# Designing a minibinder for a Nocardioides STAS domain protein

The target is a STAS domain-containing protein from Nocardioides.

Target sequence: MSVLSPPPRRPPDLVLGSTPDLVGDDTPGSPGFLLDVRIRFTPSLPVVRLGGELDLDSVHLLTDALDSLNVAHCPADLVLLDLTGVTFCDVAGLRGIDRGAEALARSGRELLLYHVPTCVERLMRLTGIGAGLQQR

Starting binder: MKRFVVLKVRYKGVQVAAKVLFEEDEELEITLRLKKNGKLEIDFVIKGENDKKGRFIIDDNKITFSGPETPENIIEFAKELK

Computed backbone of the complex, before any changes:
Amino acid sequence: MSVLSPPPRRPPDLVLGSTPDLVGDDTPGSPGFLLDVRIRFTPSLPVVRLGGELDLDSVHLLTDALDSLNVAHCPADLVLLDLTGVTFCDVAGLRGIDRGAEALARSGRELLLYHVPTCVERLMRLTGIGAGLQQR
Amino acid sequence: MKRFVVLKVRYKGVQVAAKVLFEEDEELEITLRLKKNGKLEIDFVIKGENDKKGRFIIDDNKITFSGPETPENIIEFAKELK
């Protein structure tokens, strides 16, 4: 290990890979992801769909996605959060949904929860977190 | 007039920002996938008469772009980073 302090972290460099590279393939034998966040940007009803585990390690992906909707040219008053694919959620994950909803509300938008799975619903009941969120 | 989205992502102490341009008659879909091995994959799909696709992979301090060609609207992502 160097006796000198390591240099400060540099901004990411863009590296252009060989073209074409295939989109979407994971390594064999494992789903390999913690959280999948898909955002469809439509003017009438933006949809954010989650798949996987929403927890302390992944929740920033959701909040960054919701923040992107706040800066987008999007006139919609409502954002749909589709939770169909959520397989695990802890308190940090649930607080992230709550914080995302609060941030959207400050810009005049409402977050609507769609297809809330049992793991999330149970946690909401046990903790009271997210009690004010609208569901469909 | 073109529509745009600004995507800002923080990952492992690194901030990435991109501006994605698309036409009024196109649809933009962004998929963020956090892999258990620590890689963040970002897929861009612009659906229109001809679909435009691209993938950025962010691994530690490196961004890799994968796609048939780098459309100018996805290159805006890289320019805004620099």

Every structure and every effect on binding described here is predicted by computer, not measured.

## The loop at binder position 36 and the paired strands

What does K36M + F56Y + F65H do to the starting design, our first incumbent? Binder K36 lies against target G32, F33 and L34. Both phenylalanines touch target L14, and F65 also meets L16 and forms backbone hydrogen bonds with V15 and G17.

The variant is expected to bind about as well, so the incumbent stays. M36 keeps the lysine's contacts, while Y56 loses its hold and H65 only grazes target L14. That patch of the target may contribute little.

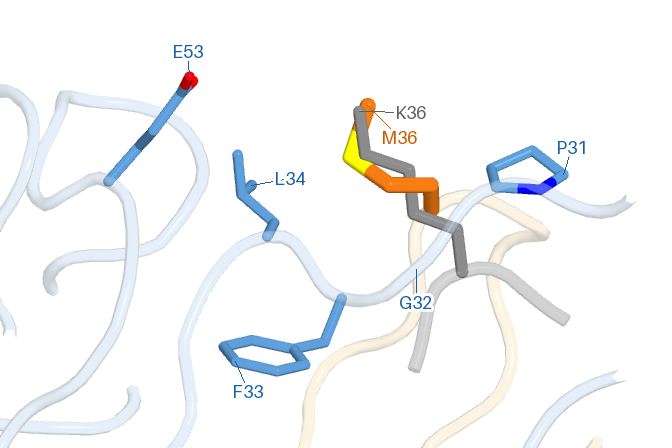
K36M beside target P31, G32, F33, L34 and E53, with the old side chain gray, the new one orange and target residues blue. Only one of the repeated predictions is pictured each time, with dashes for its possible hydrogen bonds; only those that persist from model to model count as bonds in the text.

How about R10F + L32Q + R55Q? Binder R10 makes a backbone hydrogen bond to target D64, and R55 skims target L22 and D25. Binder L32 pairs its backbone with target V37 and rests against V37 and L61.

This is expected to be a weaker binder, and is set aside. The backbone bonds survive, but Q32 no longer packs against target V37 and Q55 has no lasting partner. A polar amide probably suits that hydrophobic spot poorly.

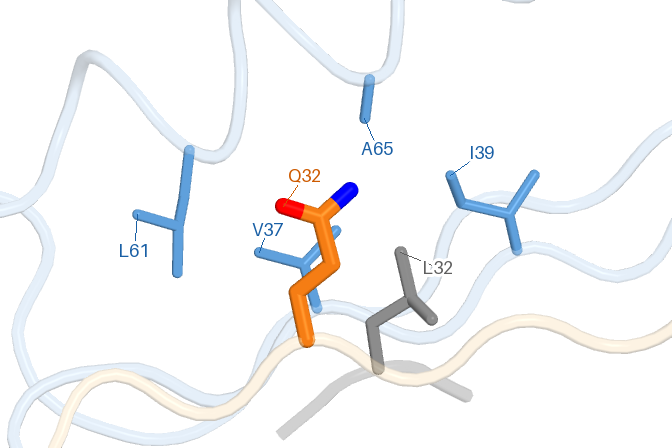
L32Q among target V37, I39, L61 and A65.

What happens with I30Y + L32F + F65I? Binder I30 pairs with target I39 and leans on F41, L32 meets target V37 and L61, and F65 holds the target stretch from L14 to G17.

A much weaker binder is expected. Y30 adds packing with target I39, but F32 loses it with V37, and I65 merely brushes S18. Since losing the F65 contacts is tolerated in the first variant, bulky rings along the paired strands are the likelier trouble.

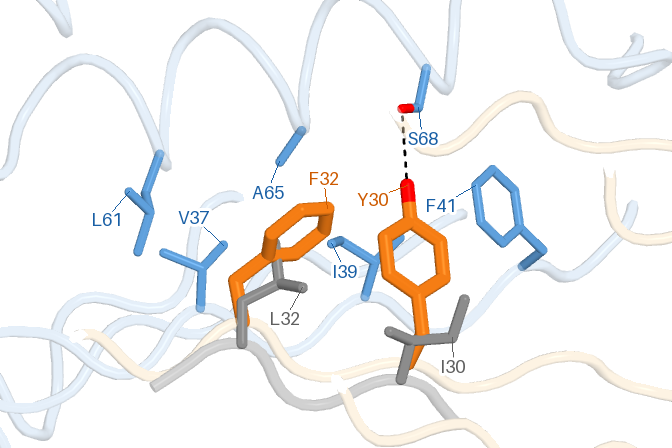
L32F and I30Y with target V37, I39, F41, L61, A65 and S68.

Where does K36R + E76V + E80K lead? Binder K36 bonds to the backbone of target G32 and lies along G32, F33 and L34, whereas neither glutamate has a regular partner on the target.

The result is expected to be a stronger binder, and becomes the incumbent with all three substitutions. R36 keeps the old contacts and adds a salt bridge to target E53. V76 and K80 stay off the interface, and binder F65 lets go of target L16 and G17. The bridge may help, but so may the removal of negative charge elsewhere.

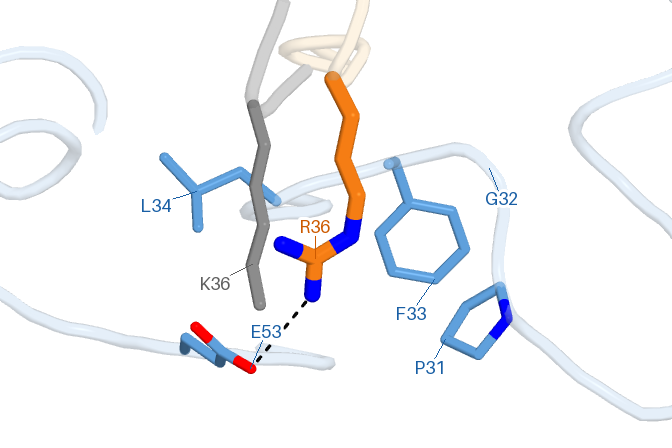
K36R near target P31, G32, F33, L34 and E53.

## Around target R40 and F41

Does E27M + K39V + K62H change anything? Binder E27 lightly touches target R40, F41 and P43, K39 skims target P20 and L22, and K62 makes no persistent contact.

Expected binding is about level, and nothing is carried forward. M27 settles against target R40, while V39 and H62 do not engage. These positions seem peripheral.

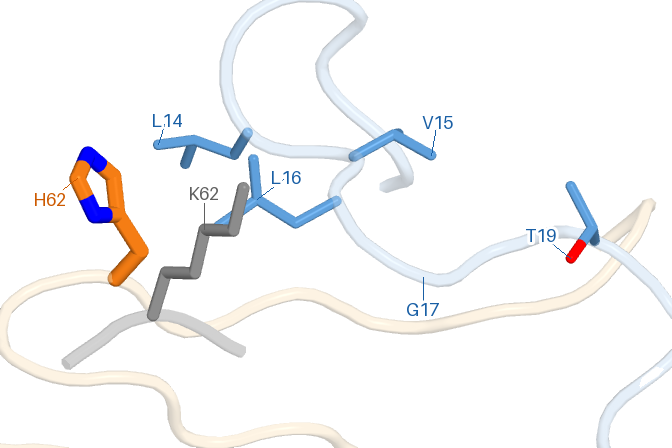
K62H with target L14, V15, L16, G17 and T19.

What should we expect from V5A + I63V + K82Q? Binder V5 sits against target F41, I63 just reaches target L14, and K82 has no partner there.

This variant is expected to be a stronger binder and takes over as incumbent. A5 still meets target F41, while V63 and Q82 make no regular contact. As the binder repositions, its V6 gains packing with target V71, V9 with D64 and F22 with F41. A smaller residue at 5 may let the sheet settle closer, though its effect is not isolated.

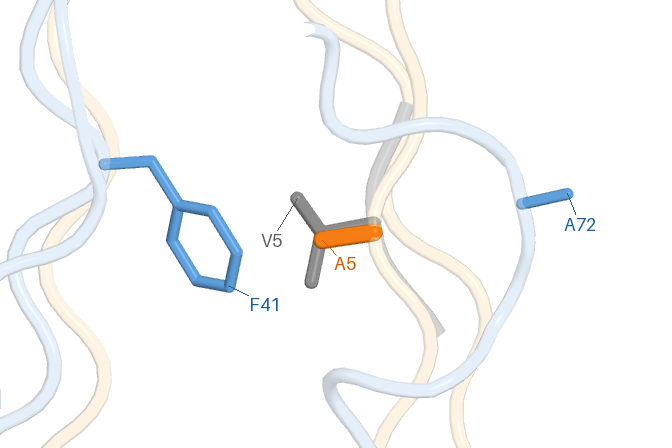
V5A next to target F41 and A72.

How does R3V + K8L + L28F compare? Binder R3 brushes target F41, T42, P43 and H73, and K8 has a backbone hydrogen bond to target S68. Binder L28 both pairs with and leans on target F41.

It is expected to be a weaker binder. V3 disengages, while L8 and F28 keep their partners. Binder E29 gains a salt bridge to target R40 and I30 gains packing with I39, but binder K47 approaches the like-charged R40 and F22 leaves F41. The larger ring at 28 may crowd F22 out.

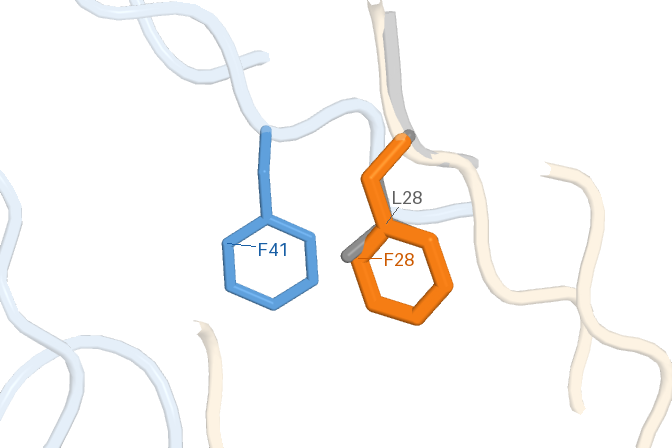
L28F at target F41, with the old binder laid onto the new pose.

## Target D36 and the hydrophobic face beside it

What follows from V14I + R33H + P71K? Of these binder residues only R33 engages the target, resting on F33 and forming a salt bridge with D36.

No real change in binding is expected, so the incumbent stands. H33 touches and hydrogen-bonds to target D36, binder E29 gains a salt bridge to target R38, and V9 slips off target D64. A hydrogen bond may be an adequate substitute for the charge pair at 33.

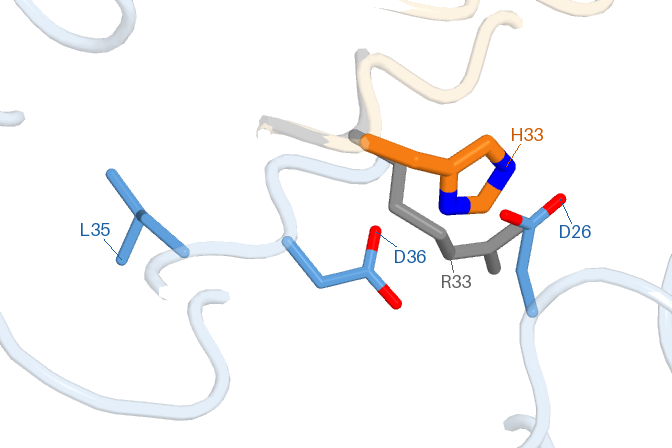
R33H with target D26, L35 and D36, the old binder overlaid on the new pose.

And A5V + R33P + R36N? Binder A5 touches target F41. The two arginines lie against target F33, with R33 bridging to D36, and R36 bridging to E53 while also contacting G32 and L34.

Here the expectation is a far weaker binder. No reliable arrangement of the complex emerges, so new contacts cannot be read. Proline lacks a backbone NH and plausibly distorts the pairing strand, although the variant also overwrites two previously adopted substitutions.

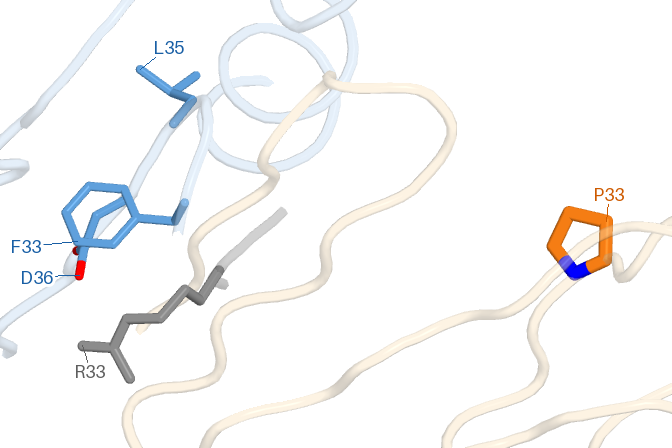
R33P near target F33, L35 and D36, with the variant laid onto the earlier design's pose.

What does R10Q + L28T + L32R bring? Binder R10 bonds to target D64, L28 covers target F41, and L32 nestles against target V37 and L61.

The variant is expected to be a much weaker binder. Q10 hardly reaches target D64. T28 and R32 keep their backbone pairing but lose packing with target F41 and V37, leaving R32 against L61 and A65. Despite some gains elsewhere, binder K8, V9 and F22 lose contacts too. A charge among hydrophobic residues is probably costly, as is uncovering target F41.

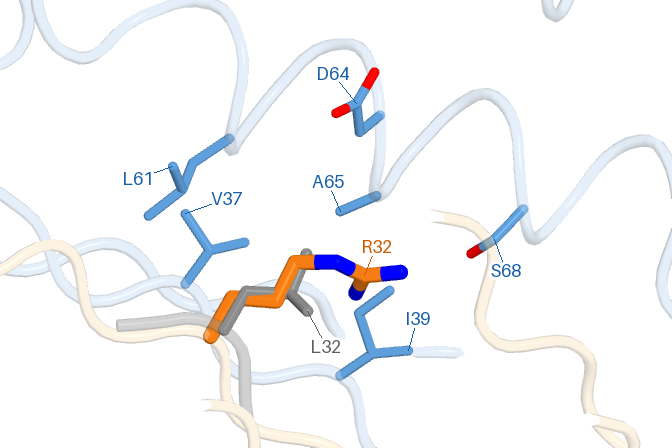
L32R among target V37, I39, L61, D64, A65 and S68, with the old binder superimposed.

How does R3K + E27D + L40F fare? Binder R3 and E27 make only glancing contacts around target F41 and T42, while L40 rests on target L61.

A weaker binder is expected. K3 disengages, D27 grazes target F41, and F40 still meets L61. Binder R36 gains a hydrogen bond to target F33, but Y11 leaves target H60 and F22 leaves F41. Extra bulk at 40 might nudge the sheet out of place.

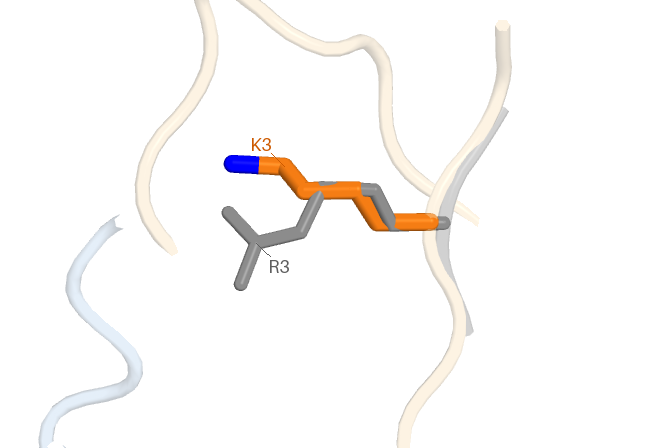
R3K, with the old binder superimposed and no target residue near enough to draw.

What about K35L + R36K + P71K? Binder K35 lies on target F33, R36 holds target G32 through L34 and bridges to E53, and P71 is off the interface.

This one is expected to bind much like the incumbent, which stays. L35 touches target P31 and F33, and binder N37 also reaches P31. K36 contacts target G32 and F33 but gives up L34 and the E53 bridge. Either that bridge is worth little or the new packing compensates.

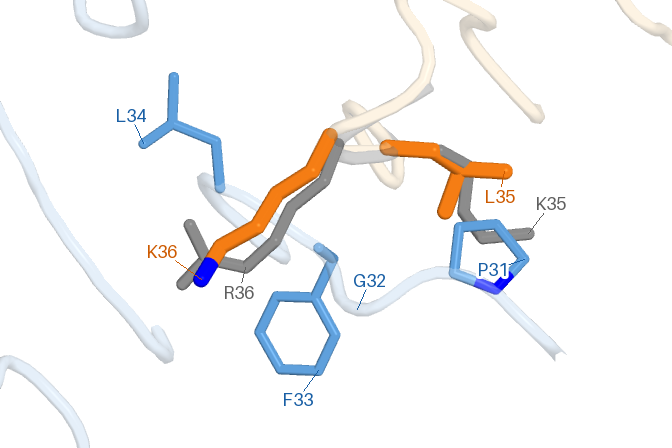
R36K and K35L along target P31, G32, F33 and L34, with the old binder superimposed.

What is the effect of L28Q + I30M + L40D? Binder L28 and I30 both press against target F41, and L40 against target L61.

The prediction is a far weaker binder. M30 still touches target F41, but Q28 keeps only its backbone bond and D40 disengages. Binder L32 and L34 lose packing with target V37 and L34, and new contacts from R3, L7 and V9 apparently cannot compensate. The polar replacements probably break up the hydrophobic face.

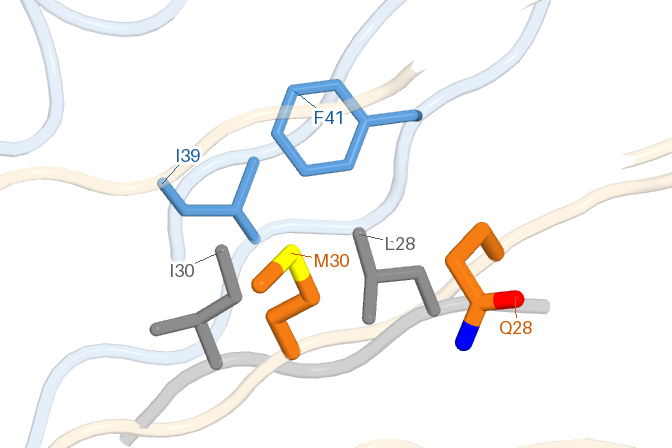
I30M and L28Q by target I39 and F41, with the old binder superimposed.

## The binder's first strand and the pairing edge

Does F4Y + R10K + R33H move the balance? Binder F4 contacts target V71 and H73, R10 bonds to target D64, and R33 engages target F33 and D36.

Binding is expected to be essentially unchanged, and the incumbent remains. Y4 lies against target A72 and H73, K10 keeps the backbone bond, and H33 again hydrogen-bonds to target D36, though binder R36 comes off F33. Each replacement seems to preserve enough of the original chemistry.

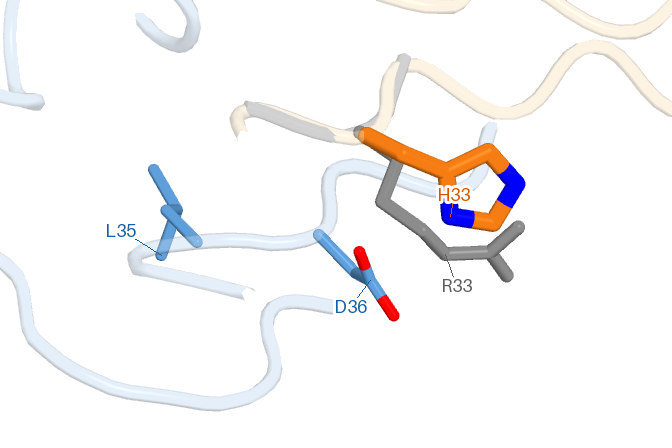
R33H beside target L35 and D36, with the old binder superimposed.

What comes of F4L + E29K + L32A? Binder F4 sits on target V71 and H73, E29 skims target R38, I39 and R40, and L32 spans target V37 and L61.

Together they are expected to give a weaker binder. L4 only brushes target A72 and H73, K29 lies against R40, and A32 touches L61 without packing against V37. The smaller hydrophobic residues probably leave gaps, and a lysine near target arginines may add repulsion.

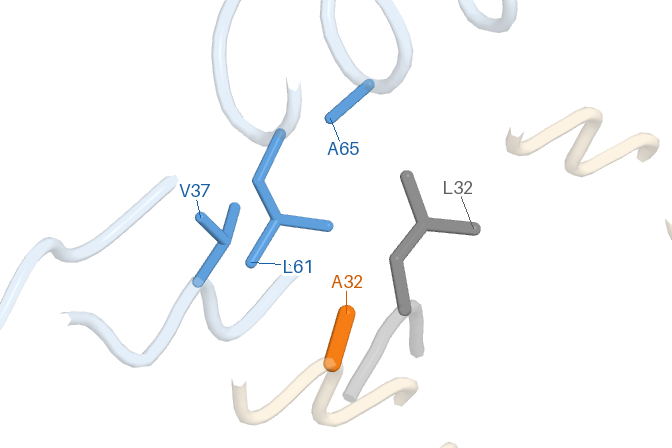
L32A with target V37, L61 and A65.

How would you judge K8L + L28E + R33S? Binder K8 bonds to target S68, L28 leans on target F41, and R33 touches target F33 while bridging to D36.

It is expected to be a weaker binder. L8 keeps the backbone bond, E28 stays against target F41, and S33 retains F33 and hydrogen-bonds to D36. With so much preserved, the contacts explain little, but a carboxylate against a hydrophobic ring is a likely cost.

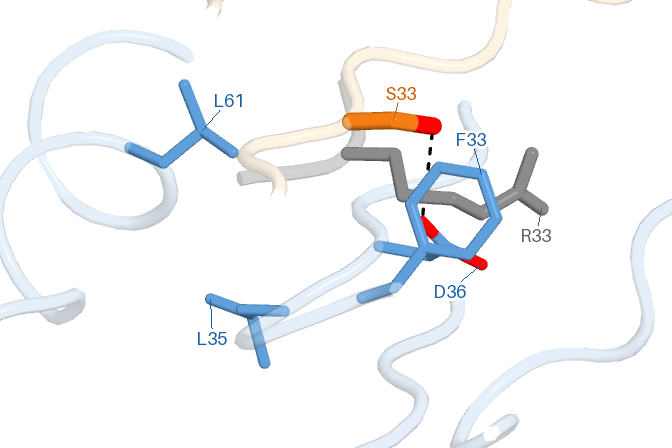
R33S near target F33, L35, D36 and L61, with the old binder superimposed.

Where does K8I + Y11R + K35E land? Binder K8 has its backbone bond to target S68, Y11 rests on target H60, and K35 on target F33.

Neither a stronger nor a weaker binder is expected, so the incumbent holds. I8 keeps the bond, while R11 and E35 retain only faint contacts. Binder L34 gains target L61 as V9 loses D64. The packing at 11 and 35 appears dispensable, or at least replaceable.

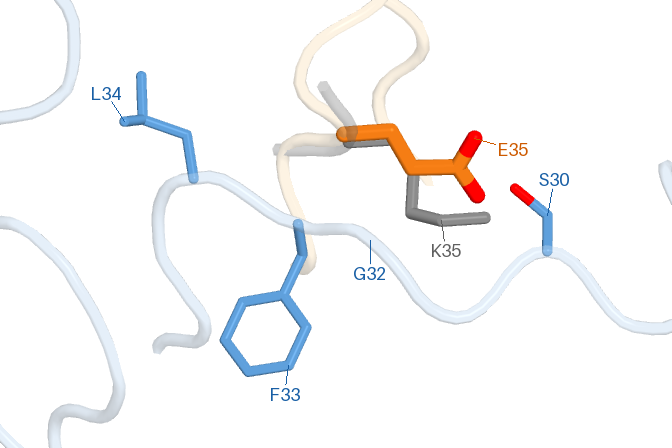
K35E by target S30, G32, F33 and L34, with the old binder superimposed.

What of F4L + L28F + E29M? Binder F4 covers target V71 and H73, L28 meets target F41, and E29 lightly touches target R38 through R40.

The expectation is a weaker binder. L4 scarcely reaches target H73, F28 stays on F41, and M29 lies along R40. Binder V9 and F22 lose target D64 and F41. Earlier patterns recur, suggesting that leucine is too small at 4, phenylalanine too large at 28, or both.

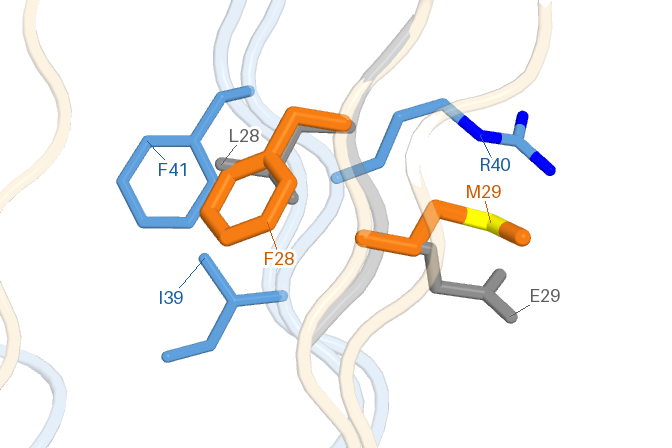
L28F and E29M with target I39, R40 and F41, the old binder overlaid on the new pose.

How does R3D + I30F + R33W turn out? Binder R3 skims target F41 through P43 and H73, I30 pairs with target I39 and touches F41, and R33 engages target F33 and D36.

This variant is expected to be a weaker binder. D3 grazes target H73, F30 adds packing with I39, and W33 spreads over D26, F33 and D36 without a salt bridge. Binder V9 and F22 again lose their partners. Crowding near target F41 and the lost polar bond to D36 are both plausible causes.

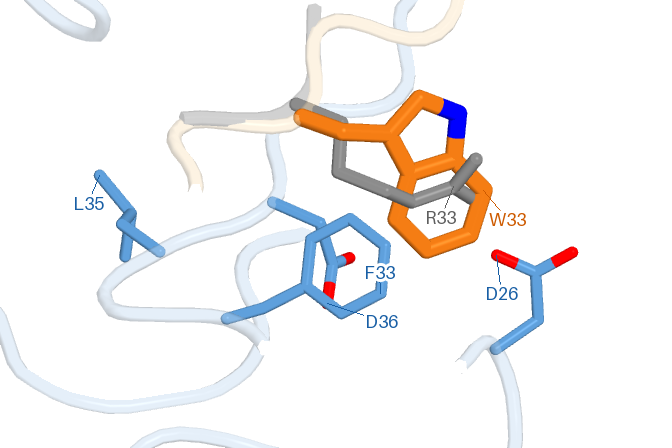
R33W among target D26, F33, L35 and D36, with the old binder superimposed.

## The whole interface

The best design overall combines K36R + E76V + E80K with V5A + I63V + K82Q. It is expected to be a stronger binder than the starting design, and its interface is modelled with confidence.

Final binder: MKRFAVLKVRYKGVQVAAKVLFEEDEELEITLRLKRNGKLEIDFVIKGENDKKGRFIIDDNKVTFSGPETPENIIVFAKKLQ

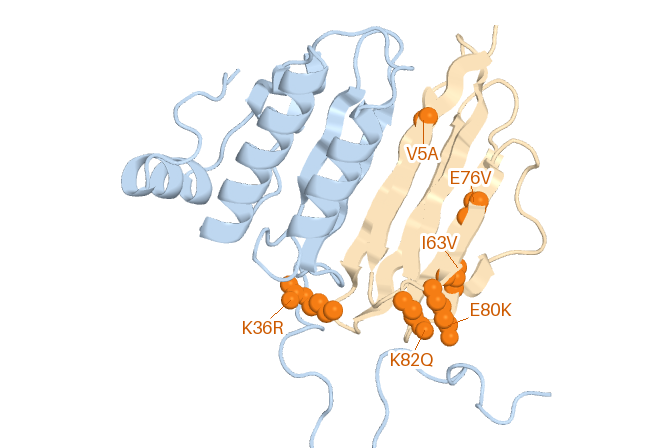
The final complex, with the target pale blue, the binder pale orange and side chains that differ from the start as orange spheres.

So what does this target want? The predictions favor a binder strand whose positions 28, 30, 32 and 34 pair backbone to backbone with the target stretch from F41 to L34. They favor medium-sized aliphatic side chains there: L28 and I30 against target F41, and L32 against target V37 and L61, supported by binder L40. Every variant altering 28, 30, 32 or 40 is expected to bind more weakly, though each carries other substitutions too.

Alongside that strand, the favored binder has an aromatic residue at 4 near target H73, a small one at 5, and room for F22 to reach target F41. At 33, arginine or histidine supplies a polar partner for target D36. Arginine at 36 reaches target E53, although lysine can serve in a suitable context. Binder positions 8 and 10 make backbone bonds and, like 11 and 35, appear more tolerant.

The predictions argue against polar or charged residues at binder positions 28, 32 and 40, aromatic rings at those positions or at 30, alanine at 32, and proline within the pairing strand.